Scientist: The target is a winged helix family transcriptional regulator from Chloroflexota, possibly just one domain of it.

Target sequence: MSSDDTSGLKISNVTIDREGRQVYCCGQPVELTWLQFNLLVYLCDNANRVCFYDELLEHAWHYDPDPGDWPIVRLAISRLRKSFQDCLNCKGVSLQIRTVRQIGYSVQISKSSQTGNM

Starting nanobody, numbered sequentially along the chain: QVQLQESGGGLVQPGGSLRLSCAASGDTSSIDFVGWYRQAPGHQRELVAVKYAGGSILYTESVKGRFTISRDNARKMVYLQMNSLKPEDTAVYYCNAITLVPDDEDYYAYQYWGQGTQVTVSS

Structure prediction before any mutation:
Amino acid sequence: MSSDDTSGLKISNVTIDREGRQVYCCGQPVELTWLQFNLLVYLCDNANRVCFYDELLEHAWHYDPDPGDWPIVRLAISRLRKSFQDCLNCKGVSLQIRTVRQIGYSVQISKSSQTGNM
Amino acid sequence: QVQLQESGGGLVQPGGSLRLSCAASGDTSSIDFVGWYRQAPGHQRELVAVKYAGGSILYTESVKGRFTISRDNARKMVYLQMNSLKPEDTAVYYCNAITLVPDDEDYYAYQYWGQGTQVTVSS
């Protein structure tokens, strides 16, 4: 994060304003519910590792762990992915949410495509 | 491919301590996380602690500050130190190891489980 001493988290083409609870993709606002924002921030704070279902329930939903509630997490992730798929028309893919089946999810940070360098 | 064997369970009074051990054997070089789960009668198995290969540690909130997971790679051992035990900690505790395998854009998790060791906390 280049200037980074305040409230924003930027992962390649995605900017997260924590204090304003706003997300931008290529400068355009991405509308997220309160819960989707909490989920996104938690995943990004723990990028490049697997976040377990029960971990996500405890920290984003503030629920006690219960596998009966795992479908709630799956639905929220699906909707969150859709919000970023709507940003796919901008250049570069900056944020990737990967499924770890039966375990949870991981946000992975990837570089923009390097098509011009080849 | 990975075999896990727990030991160290038992009966203890509230406020007491136990140390669980888990011996790993087989092809342990590909393990991405090790951890402990527990299951009380009539409840689903729940996560207690995970230690990632990169060193990060995750605890469920109910055990934070009381339980410590550790790993000795040279001896192929995983430990769970349980302090300040409460009756609510009564369960069968399972050692768990997970290997991640890429599957297209996602991952598939191969899970390995021990047979479990009983921990009973009662006065």

All structures and binding outcomes here are computed, not measured.

The first step pairs Tyr52Val with Leu58Ile in the binder's CDR2. Tyr52 hydrogen-bonds to target Arg49 and the backbone of target Val50, and rests against Arg49 and Phe52. Leu58 touches target Phe52 and Glu55. Is it correct that this variant outperforms the parent, our best design so far?

Colleague: No, it is predicted to do far worse, with no reliable bound arrangement. Valine lacks tyrosine's reach and hydroxyl, which may matter, but the two mutations cannot be separated.

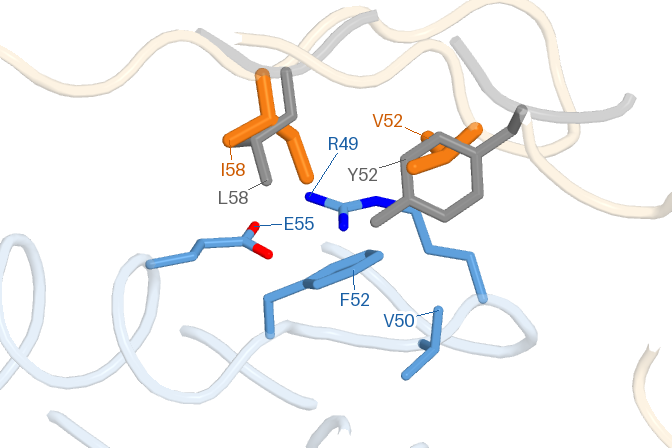
Tyr52Val and Leu58Ile, with old side chains gray, new ones orange, and target Arg49, Val50, Phe52 and Glu55 blue. Each close-up shows one of several predicted models, with close polar atoms joined by dashes; only those that persist from model to model count as bonds in the text.

Scientist: Next come Val50Leu and Tyr52Leu. The binder's Val50, also in CDR2, sits beside Tyr52 against target Phe52. Does this pair damage the interface?

Colleague: Yes, binding likely suffers greatly, and the binder finds no convincing placement. Leucine cannot make tyrosine's side-chain hydrogen bonds, and extra bulk at position 50 could crowd the target's ring.

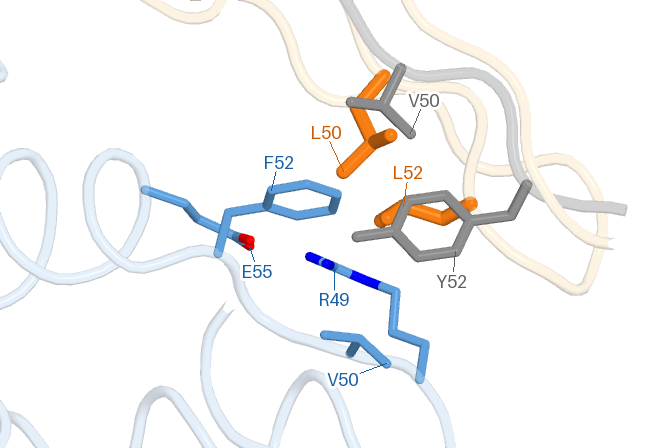
Tyr52Leu and Val50Leu, overlaid on the parent's pose, near target Arg49, Val50, Phe52 and Glu55.

Scientist: What are Leu58Val and Glu105Asp likely to do? Leu58 meets target Phe52 and Glu55, while Glu105 in CDR3 hydrogen-bonds through its backbone to target Arg98.

Colleague: Likely diminish binding sharply, leaving the pose uncertain. Both side chains get shorter. Valine may fit poorly, or aspartate may reshape CDR3.

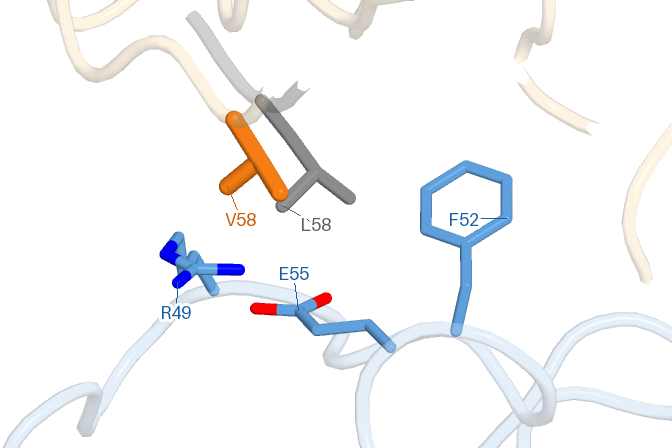
Leu58Val near target Arg49, Phe52 and Glu55.

Scientist: Any benefit from Asp104Gly? This CDR3 aspartate only grazes target Arg98.

Colleague: Yes, a predicted benefit, and it becomes the parent. Gly104 makes no lasting target contact. Elsewhere, Leu58 leaves target Phe52, and the binder's Glu61 no longer has its charge close to target Glu58. Eased repulsion or a more flexible loop might help, but the contacts don't settle it.

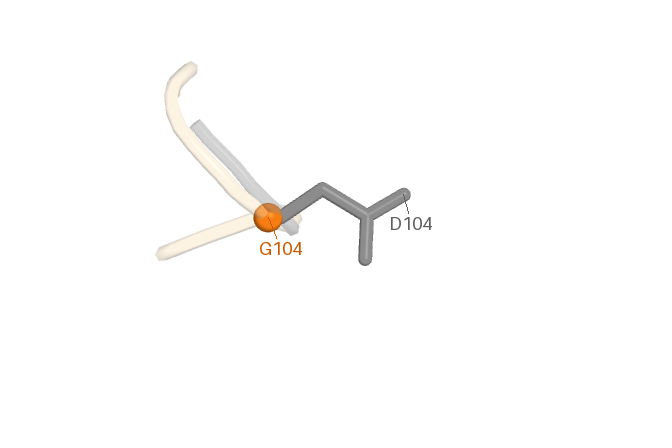
Asp104Gly, with no target residue close enough to draw.

Scientist: Determine whether binding rises with Val50Met, Leu100Phe and Tyr107Thr. Binder Val50 contacts target Phe52. In CDR3, Leu100 brushes target Val50 and Val100, while Tyr107 lies against Val100 and pairs its backbone with target Thr99 and Arg101.

Colleague: No, predicted binding falls steeply, with no dependable complex. The larger methionine and phenylalanine may not fit, though no single mutation can be blamed.

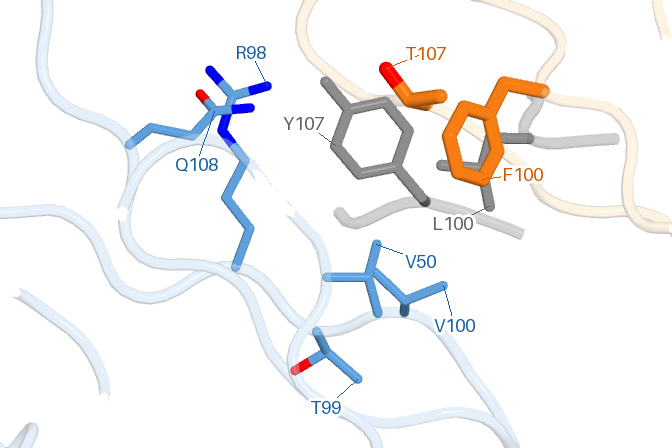
Tyr107Thr and Leu100Phe, overlaid on the parent's pose, near target Val50, Arg98, Thr99, Val100 and Gln108.

Scientist: Leu58 now touches just Glu55, on a target helix. My claim is that Leu58Ile alone binds about as well as the parent. True or false?

Colleague: False; it is predicted to bind worse. Isoleucine still touches Glu55, so the contacts don't explain the drop. Branching next to the backbone may suit this spot poorly, which would also fit the earlier valine variant.

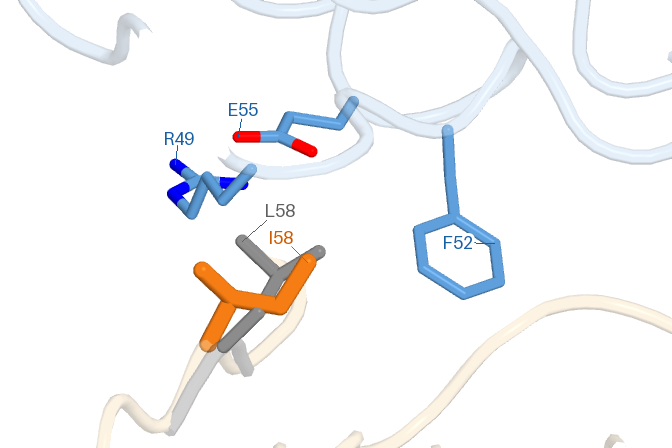
Leu58Ile near target Arg49, Phe52 and Glu55.

Scientist: Take Asp106Gln, Ala109Val and Gln111Leu, all in CDR3. Asp106 touches target Thr99 and hydrogen-bonds to its backbone, Ala109 sits against target Ile103, and Gln111 skims target Gln102 and Ile103. Is it correct that this variant beats the parent?

Colleague: No, it underperforms badly in the prediction, and its placement is unresolved. Losing a negative charge near the target's arginines could hurt, as could enlarging the alanine.

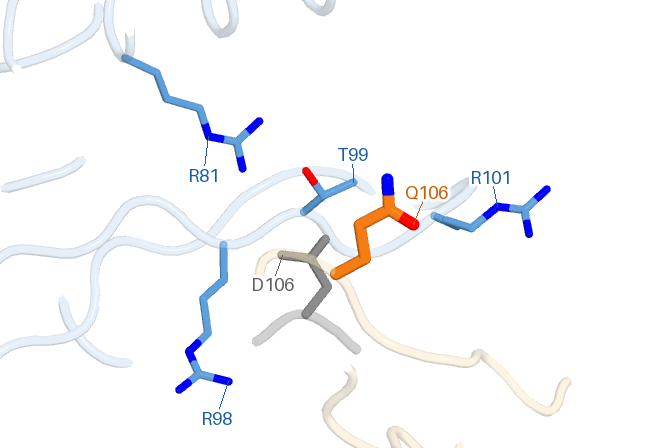
Asp106Gln near target Arg81, Arg98, Thr99 and Arg101.

Scientist: Now Gln111Leu comes with Ser56Glu. Gln111 has only that faint contact with target Gln102 and Ile103, and Ser56 in CDR2 has no consistent partner. Do they harm the interface?

Colleague: No, they likely benefit binding, and both pass into the parent. Leu111 settles against Gln102 and Ile103, while Glu56 touches target Arg49 and hydrogen-bonds to target Asn117. Added hydrophobic packing and an acid near an arginine are both plausible reasons. The previous loss probably owed more to Asp106Gln or Ala109Val.

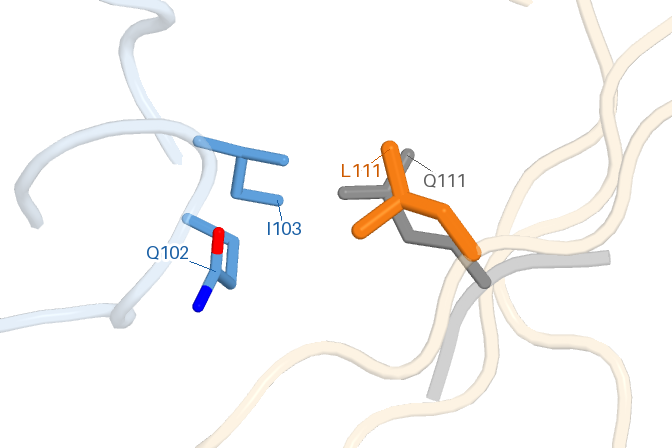
Gln111Leu beside target Gln102 and Ile103.

Scientist: What are Tyr52Asn, Ile98Leu and Tyr108Gln likely to do? Tyr52 keeps its hydrogen bonds and lies against target Arg49, Val50 and Phe52. In CDR3, Ile98 bridges target Phe52 and Ile103, and Tyr108 touches target Arg101 and Gln102, hydrogen-bonding to the latter.

Colleague: Likely weaken binding greatly; no trustworthy pose emerges. Two rings disappear and a central hydrophobic side chain changes shape, so several causes are possible.

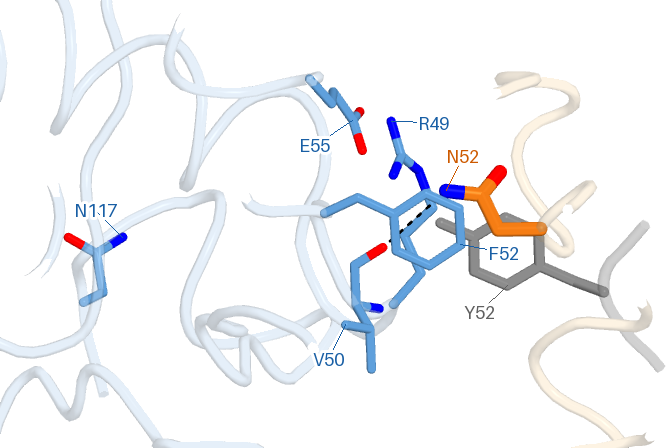
Tyr52Asn near target Arg49, Val50, Phe52, Glu55 and Asn117.

Scientist: Any benefit from Phe33Asn? In this parent, Phe33 of CDR1 rests on target Val50 and Ile103.

Colleague: None. It is a severe predicted liability, and the binder has no clear placement. A small polar amide is probably a poor cover for that hydrophobic patch.

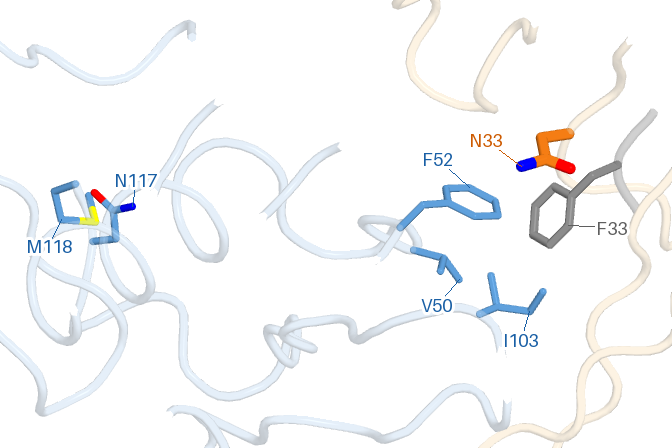
Phe33Asn near target Val50, Phe52, Ile103, Asn117 and Met118.

Scientist: Determine whether binding rises after Tyr107Phe. Tyr107 touches target Val100 and Met118, alongside its backbone bonds to Thr99 and Arg101.

Colleague: No, predicted binding stays about flat, so the parent stands. Phenylalanine loses Met118 but retains Val100 and the backbone pairing. The hydroxyl appears dispensable.

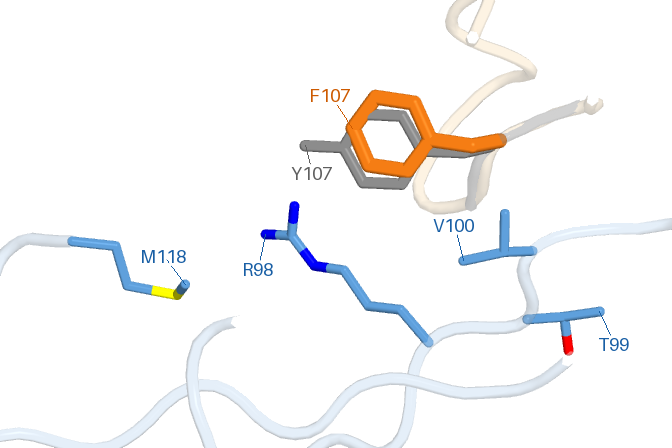
Tyr107Phe near target Arg98, Thr99, Val100 and Met118.

Scientist: Tyr107Gln removes the ring that meets those same Val100 and Met118 side chains. True or false: it binds about as well as the parent?

Colleague: True, according to the prediction, and we keep tyrosine. Glutamine touches target Arg98 and Val100 and preserves the backbone bonds. This position seems to work mainly through its backbone, along the edge of a target strand.

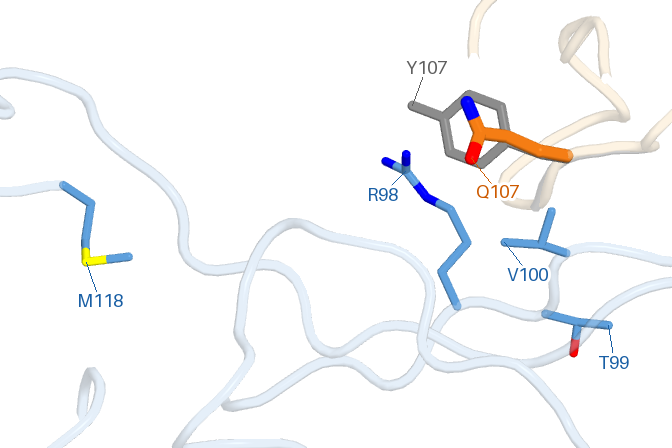
Tyr107Gln near target Arg98, Thr99, Val100 and Met118.

Scientist: Leu58Lys puts a positive charge where leucine touches target Glu55. Is it correct that it outperforms the parent?

Colleague: No, its predicted binding is much weaker. Lysine lies against target Arg49 instead, and the binder's Tyr52 picks up a hydrogen bond to Glu55. Repulsion between lysine and arginine is the likely cost. A nearby acid doesn't guarantee a salt bridge.

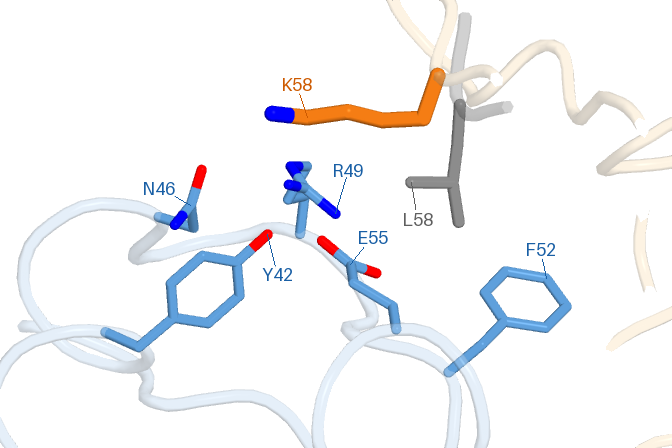
Leu58Lys near target Tyr42, Asn46, Arg49, Phe52 and Glu55.

Scientist: Consider Phe33Ile, Tyr52Arg and Asp103Asn. Phe33 covers target Val50 and Ile103, Tyr52 grips the loop from Arg49 to Phe52, and Asp103 in CDR3 forms a salt bridge with target Arg101. Do these damage the interface?

Colleague: Yes, binding likely suffers heavily, with no credible pose. The variant adds a positive charge near Arg49 and removes a partner for Arg101. Both look unfavorable, though neither is tested alone.

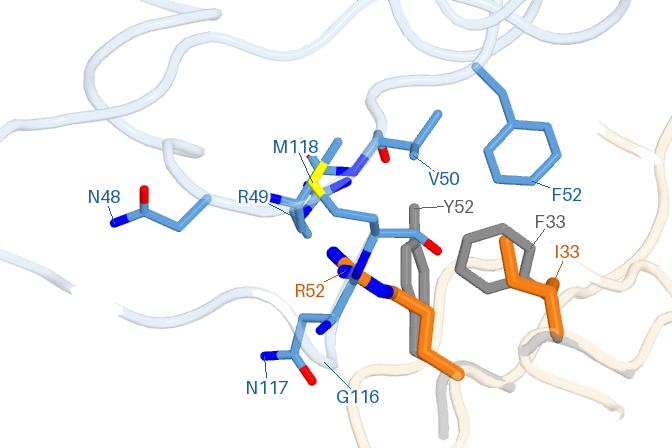
Tyr52Arg and Phe33Ile, overlaid on the parent's pose, near target Asn48, Arg49, Val50, Phe52, Gly116, Asn117 and Met118.

Scientist: What is Tyr108Glu likely to do? The tyrosine lies against target Arg101 and Gln102 and hydrogen-bonds to Gln102.

Colleague: Likely enhance binding, making this the new parent. Glu108 forms a salt bridge with Arg101, which probably outweighs the lost ring. Binder Phe33 gains contact with target Phe52, and Leu100 with target Val100. Ala109 trades its backbone bond with Arg101 for one with Gln102.

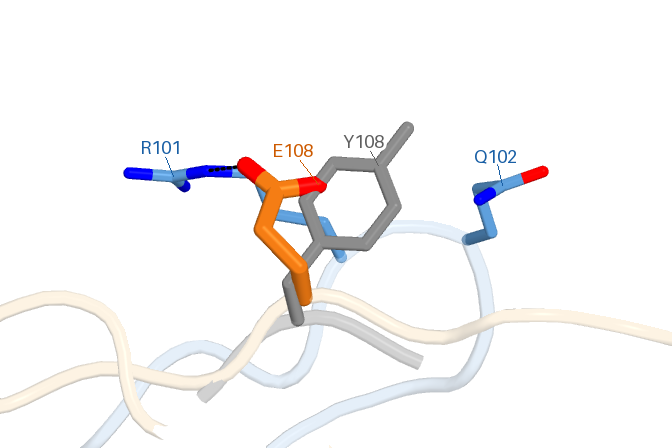
Tyr108Glu beside target Arg101 and Gln102.

Scientist: Any benefit from Phe33Ile, Ile57Leu and Leu58Phe together? Phe33 now touches target Val50 and Phe52, Ile57 in CDR2 has no regular target contact, and Leu58 meets target Phe52 and Glu55.

Colleague: Yes, a predicted benefit, and all three are kept. Ile33 holds on to Phe52, Leu57 stays clear of the target, and Phe58 spans Glu55 and His59, while Leu100 loses target Val100. The broad ring may cover that helix better, but the gain belongs to the group. Unlike asparagine, isoleucine keeps position 33 hydrophobic, which may be why it is tolerated here.

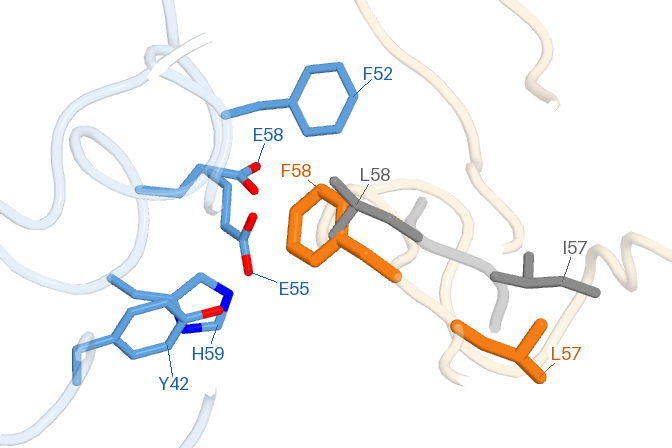
Leu58Phe and Ile57Leu near target Tyr42, Phe52, Glu55, Glu58 and His59.

Scientist: Which design is best overall?

Colleague: This one, carrying Phe33Ile, Ser56Glu, Ile57Leu, Leu58Phe, Asp104Gly, Tyr108Glu and Gln111Leu. It is predicted to bind far better than the start, with a confidently modelled interface.

Final sequence: QVQLQESGGGLVQPGGSLRLSCAASGDTSSIDIVGWYRQAPGHQRELVAVKYAGGELFYTESVKGRFTISRDNARKMVYLQMNSLKPEDTAVYYCNAITLVPDGEDYEAYLYWGQGTQVTVSS

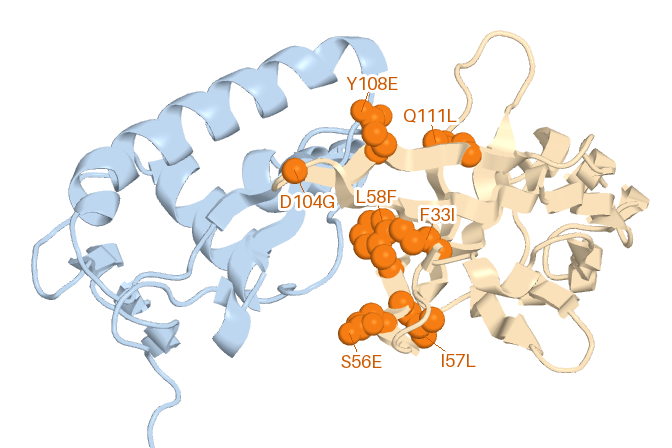
The final complex, with the target pale blue, the binder pale orange, and side chains that differ from the start as orange spheres.

Scientist: So what does this target want from a binder?

Colleague: The predictions favor hydrophobic cover for target Phe52 and Ile103, supplied by binder Ile33, Leu47, Val50, Ile98, Ala109 and Leu111. They also favor keeping Tyr52, with its ring and hydrogen bonds at the Arg49 loop. Every variant replacing it does far worse, although each carries other mutations.

Acids suit the target's arginines: binder Asp103, Asp106 and Glu108 all form salt bridges with Arg101, and Glu56 sits by Arg49. Binder position 107 pairs its backbone with target Thr99 and Arg101, and accepts tyrosine, phenylalanine or glutamine. Along the target's Glu55 helix, leucine or phenylalanine suits binder position 58, with framework Thr60 and Glu61 hydrogen-bonding to target Glu58.

The predictions argue against positive charge near target Arg49, a small polar residue at binder position 33, and branching next to the backbone at binder position 58.